The target was ribosome-binding factor A from Mycoplasmatota.

Target sequence: MYNIVMNQISLRKKENQVQHLVASILMHDITNVNIQEPVVMDVKLSSDLSYLKVFVTLSGNEQKGIIALNNSALYVRKILAKSLDWRKVPEVKFYLDEVTENGSRIDQILREIQNQK

Starting antibody Fv, numbered sequentially along each chain: VH: EVQLQESGPSLVKPSQTLSLTCSVTGDSIRSDAWSWIRKFPGNKLEYMGYINSSGYTEYHPSLKSRISITRDTSKNQYYLQLNSVTTEDTATYYCARHKLDYWGQGTSVTVSS VL: DIVLTQSPATLSVTPGDSVSLSCRASQSVDDYLHWYQQKSHESPRLLIKYASESVSGIPSRFSGSGSGTDFTLSINSVETEDFGMYFCQQSDDGPKTFGGGTKLEIK

All structures and outcomes below were model predictions, and none was tested experimentally.

The first mutant had alanine in place of heavy-chain Ser54, which hydrogen-bonded to the target's Asp29, and valine in place of light-chain Tyr50, which lay against target Trp86 and Arg87 and hydrogen-bonded to that loop's backbone. In predicted binding, the advantage went to the template, here the starting design. Ala54 only grazed Asp29, Val50 made no lasting contact, and light-chain Glu53 lost its salt bridge to Arg87. Either edit could have been responsible.

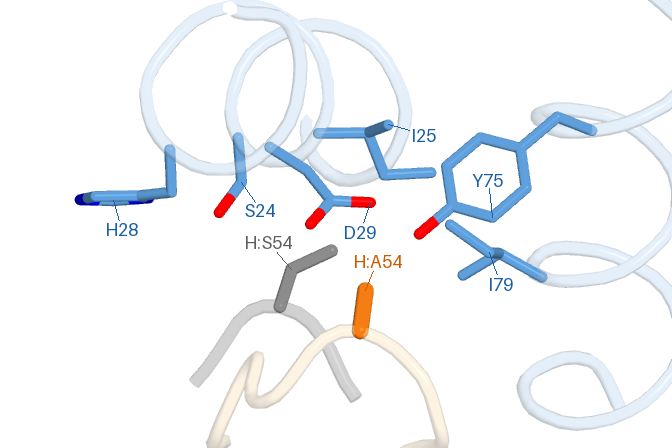
Alanine in place of heavy-chain Ser54 near target Asp29, with the old side chain gray, the new one orange and target residues blue. The close-ups each come from a single predicted structure, whose polar contacts are dashed; the description keeps to bonds found in a majority of the models.

Glycine went in place of light-chain Ser91, which rested against target Asp85 from CDR-L3. This seemed to diminish predicted affinity. Gly91 scarcely reached Asp85, suggesting that the position needed a side chain.

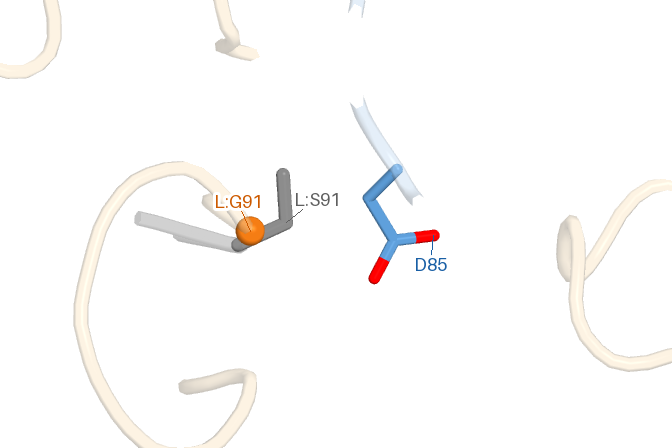
Glycine in place of light-chain Ser91, beside target Asp85.

Tyrosine in place of heavy-chain Ser54, the partner of target Asp29, came with aspartate in place of light-chain Tyr50, which held the target's Asp85–Arg87 loop. Modelled engagement was greatly reduced relative to the template. No reliable binding arrangement emerged, so contacts could not explain the loss.

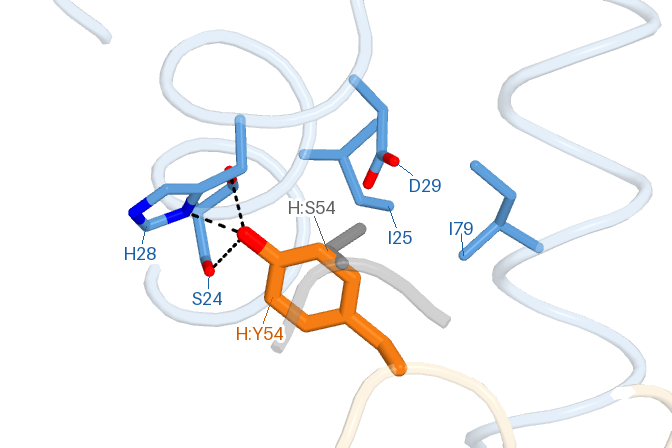
Tyrosine in place of heavy-chain Ser54, near target Ser24, Ile25, His28 and Asp29.

The next mutant had leucine in place of heavy-chain Ala33, which grazed target Lys82, and threonine in place of heavy-chain Ser53, which grazed target Asp29 and Ile79. The pair was a predicted downgrade to binding. Leu33 pressed against Lys82 and Ser83, but heavy-chain Asn52 lost its hydrogen bond to Ser83, and heavy-chain Tyr56 left target Leu21 and Ser24. The added bulk may have displaced CDR-H2.

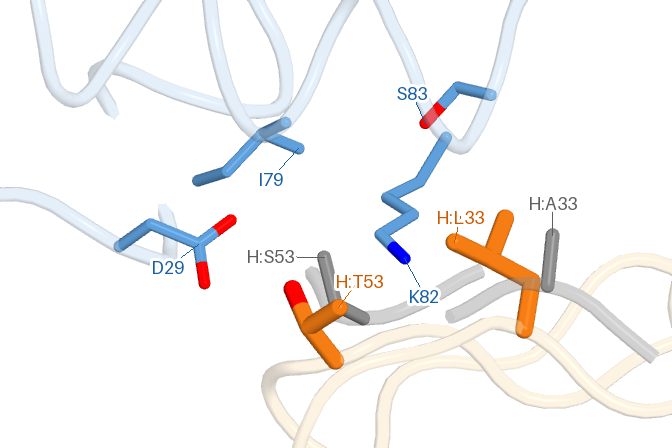
Leucine in place of heavy-chain Ala33 and threonine in place of heavy-chain Ser53, near target Ile79, Lys82 and Ser83.

Arginine went in place of light-chain Ser91, next to target Asp85. Against the template, the mutant had the advantage in computed binding. Arg91 kept the packing and added a salt bridge to Asp85, which probably outweighed the loss of the hydrogen bond between heavy-chain Ser54 and target Asp29. This became the template.

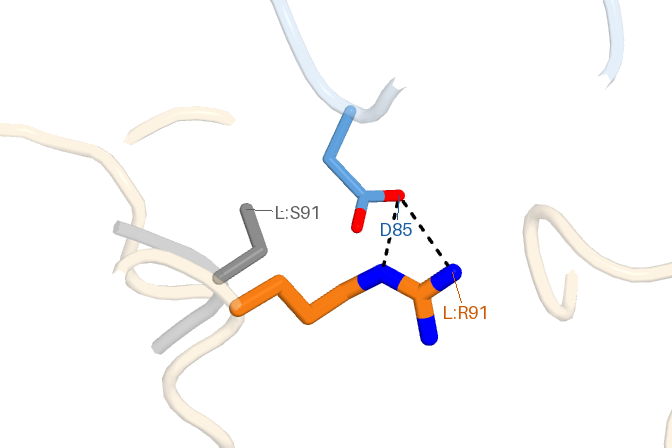
Arginine in place of light-chain Ser91, beside target Asp85.

Phenylalanine in place of light-chain Asp31, the salt-bridge partner of target Arg87, seemed to leave predicted affinity intact. The ring lay against Arg87, so this charge pair appeared dispensable. The edit was not kept.

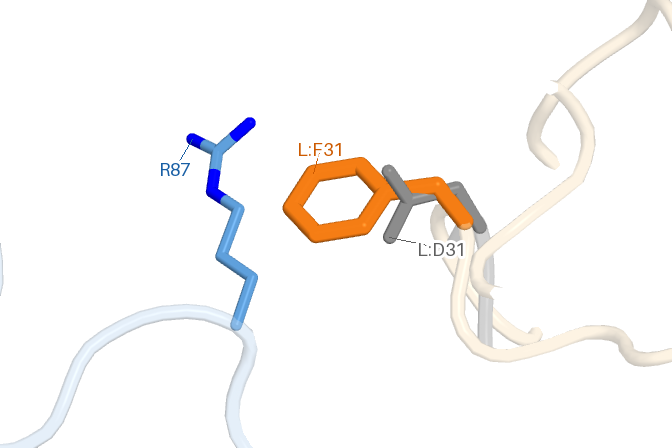
Phenylalanine in place of light-chain Asp31, beside target Arg87.

Serine went in place of light-chain Tyr32, which contacted target Lys14, Asp85 and Trp86, and tyrosine in place of light-chain Lys96, which formed a salt bridge with Asp85. Modelled engagement fell below the template's. Ser32 hardly met Asp85, while Tyr96 packed against it and gave a neutral hydrogen bond. Losing the broad ring at 32, the charge at 96, or both probably hurt.

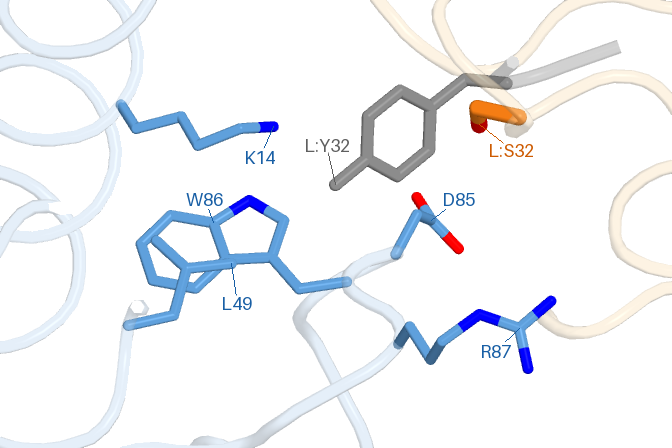
Serine in place of light-chain Tyr32, near target Lys14, Asp85, Trp86 and Arg87.

Asparagine in place of heavy-chain Ser54, now resting on target Asp29, accompanied serine in place of heavy-chain His98, which packed against target Ser83 and hydrogen-bonded to its backbone. This was a severe predicted downgrade. Asn54 only brushed target Leu21 and Ser24, and Ser98 lost hold of the target. Serine was probably too short to replace histidine, though neither edit was tried alone.

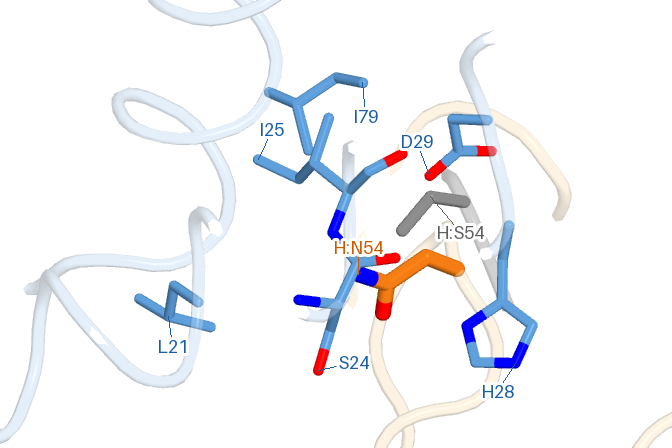
Asparagine in place of heavy-chain Ser54, near target Leu21, Ser24 and Asp29.

Serine went in place of heavy-chain Tyr50, which made only glancing contact with target Ser83. In computed binding, the template had a large advantage. Ser50 made no stable contact. So small a lost contact hardly explained the result; the ring may have supported the neighbouring binding loops.

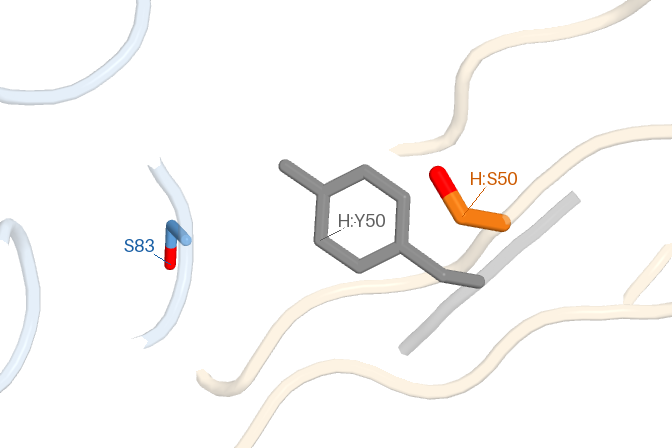
Serine in place of heavy-chain Tyr50, near target Ser83.

Valine went in place of light-chain Arg91, salt-bridged to target Asp85, and serine in place of light-chain Gly94, which had no regular target contact. Together they seemed to enhance predicted affinity. Val91 packed against Asp85, light-chain Lys96 now did too, and heavy-chain Tyr50 settled onto target Ser83. Ser94 stayed clear of the target. A compact residue at 91 may have allowed a closer fit, or serine may have steadied the loop. Both edits entered the template.

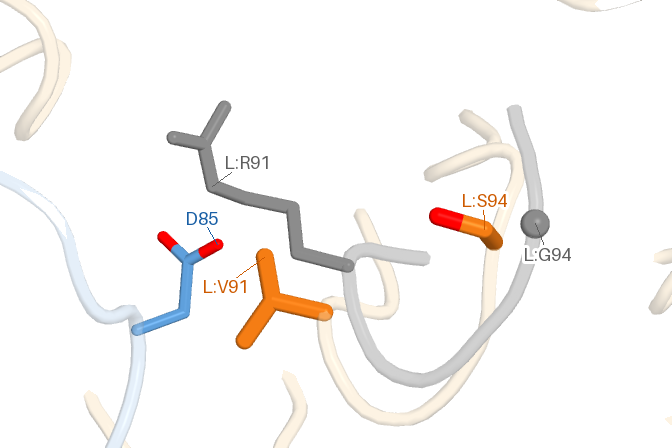
Valine in place of light-chain Arg91 and serine in place of light-chain Gly94, with target Asp85.

Tyrosine went in place of light-chain Asp31, paired with target Arg87, and phenylalanine in place of light-chain Ser52, which did not engage the target. Modelled engagement was comparable to the template's. Neither ring found a lasting contact, and the salt bridge again looked expendable. The template was unchanged.

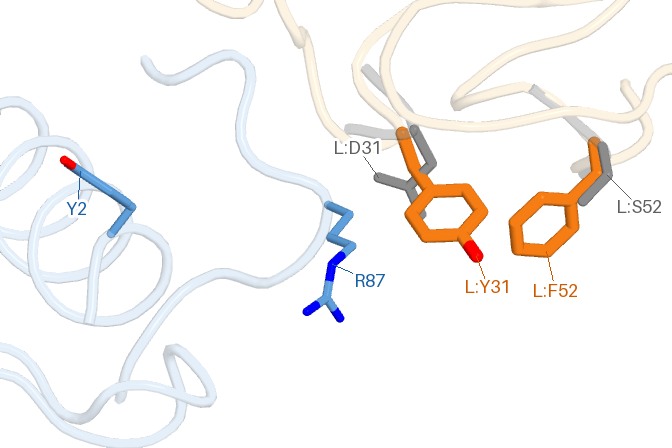
Tyrosine in place of light-chain Asp31 and phenylalanine in place of light-chain Ser52, with target Tyr2 and Arg87.

Glutamate in place of heavy-chain Asp32, salt-bridged to target Lys82, came with threonine in place of heavy-chain Tyr50, which lay on target Ser83. The result was a large predicted downgrade. Glu32 preserved the salt bridge, whereas Thr50 lost contact. Given the earlier serine result, removing the ring was the likelier cause.

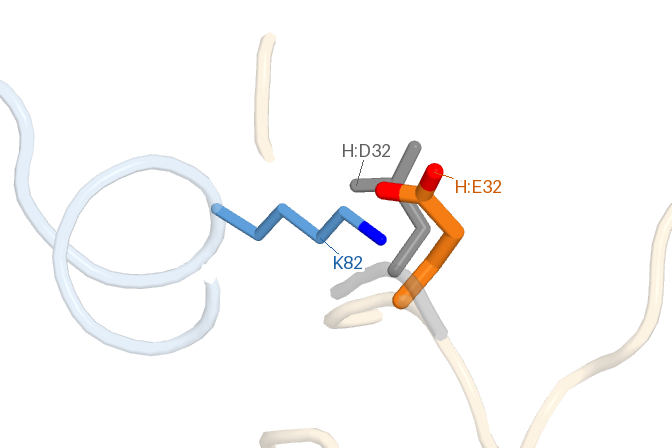
Glutamate in place of heavy-chain Asp32, beside target Lys82.

Aspartate went in place of heavy-chain Ser54, now loosely near target Ser24, Ile25, His28 and Asp29, and glutamate in place of light-chain Asp93, salt-bridged to target Lys13. The template won by a wide margin in computed binding. Glu93 kept the bridge. Asp54 hydrogen-bonded to Ser24 and the Ile25 backbone but brought its negative charge close to Asp29, and heavy-chain Tyr50 left target Ser83. Repulsion plausibly contributed.

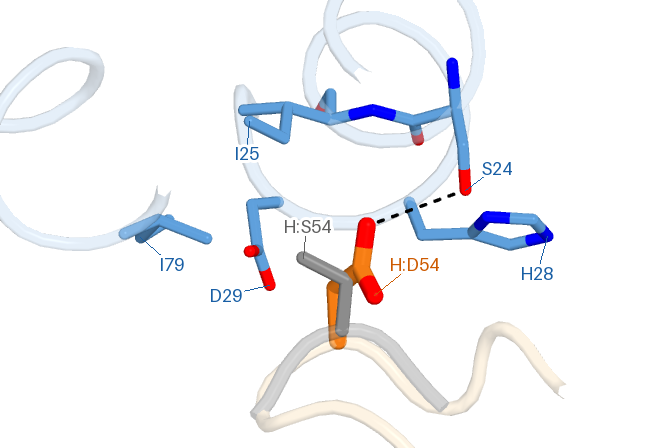
Aspartate in place of heavy-chain Ser54, near target Ser24, Ile25 and Asp29.

Threonine in place of heavy-chain Ser53, which skimmed target Asp29 and Ile79, was combined with proline in place of light-chain Ser52, which had no target partner. This seemed to diminish predicted affinity. Thr53 met target Lys82, but heavy-chain Lys99 stopped packing there, and light-chain Tyr32 lost its hydrogen bond to the target's Arg87 backbone. Pro52 made no contact. Threonine's branching or proline's rigidity may have disturbed the loops.

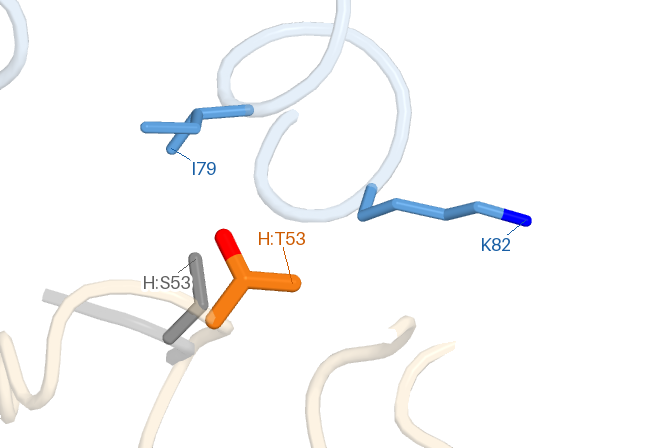
Threonine in place of heavy-chain Ser53, near target Ile79 and Lys82.

Glutamine went in place of heavy-chain Ser53, still only skimming target Asp29 and Ile79, and lysine in place of light-chain Glu53, salt-bridged to target Arg87. Modelled engagement improved relative to the template. Gln53 packed against Ile79 and Lys82, heavy-chain Ala33 also met Lys82, and Lys53 had no target partner. Glutamine's longer reach offered a plausible explanation, though the edits were not separated. Both were carried forward.

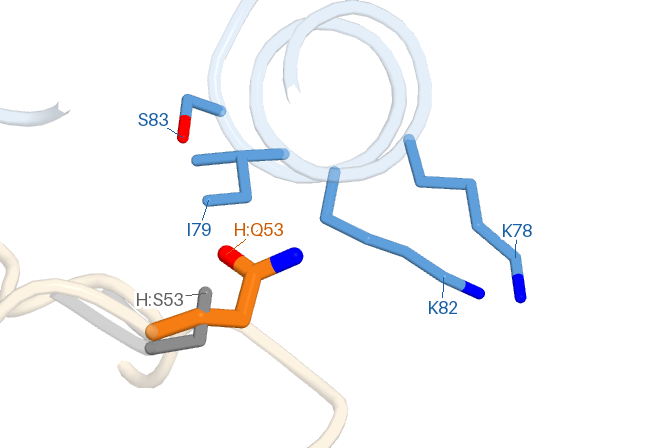
Glutamine in place of heavy-chain Ser53, near target Lys78, Ile79, Lys82 and Ser83.

Arginine went in place of light-chain Val91 and histidine in place of light-chain Lys96. Both old residues packed against target Asp85, and the lysine also formed a salt bridge with it. The pair was a predicted downgrade to binding. Arg91 regained its bridge, but His96 scarcely reached Asp85, suggesting that a charge at 91 could not substitute for the valine and lysine together. Neither edit was kept.

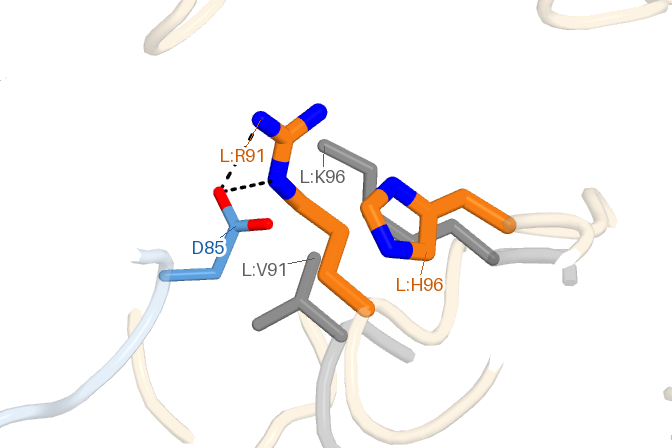
Arginine in place of light-chain Val91 and histidine in place of light-chain Lys96, beside target Asp85.

The best design carried heavy-chain Gln53 and light-chain Lys53, Val91 and Ser94. It had a confidently modelled interface and was predicted to bind far better than the start.

Final sequence: VH: EVQLQESGPSLVKPSQTLSLTCSVTGDSIRSDAWSWIRKFPGNKLEYMGYINQSGYTEYHPSLKSRISITRDTSKNQYYLQLNSVTTEDTATYYCARHKLDYWGQGTSVTVSS VL: DIVLTQSPATLSVTPGDSVSLSCRASQSVDDYLHWYQQKSHESPRLLIKYASKSVSGIPSRFSGSGSGTDFTLSINSVETEDFGMYFCQQVDDSPKTFGGGTKLEIK

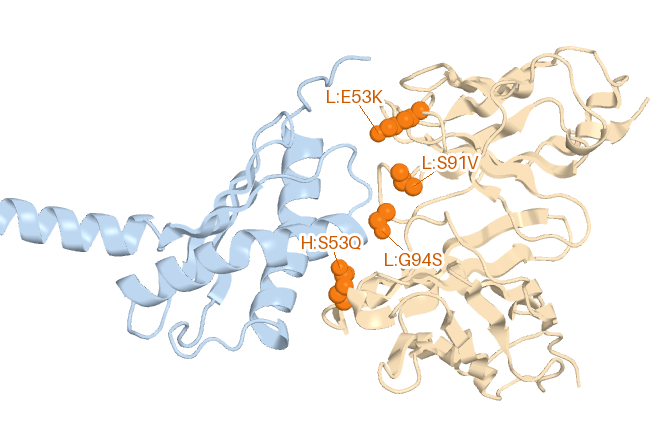
The final complex, with the target pale blue, the antibody pale orange and side chains differing from the start as orange spheres.

The predictions favored a close fit around the target's Lys82–Arg87 stretch. On the heavy chain, that meant an acidic residue at 32 for Lys82, Asn52 and His98 hydrogen-bonding to Ser83, Lys99 holding the nearby backbone, and a long, neutral glutamine at 53 across Ile79 and Lys82. Tyr56 covered target Leu21 and Ser24. The clearest single requirement was the large ring of heavy-chain Tyr50.

On the light chain, the predictions favored tyrosines at 32 and 50 against target Trp86 and Arg87, an acid at 93 for Lys13, and Val91, accompanied by Ser94, beside a positive Lys96 at Asp85. Side-chain salt bridges to Arg87 appeared optional. They disfavored glycine at light-chain 91 and small residues at heavy-chain 50. On the weaker evidence of paired edits, they also disfavored shrinking the light-chain tyrosines or heavy-chain His98, replacing light-chain Lys96, branched residues at heavy-chain 33 or 53, and replacing heavy-chain Ser54, particularly with an acid facing target Asp29.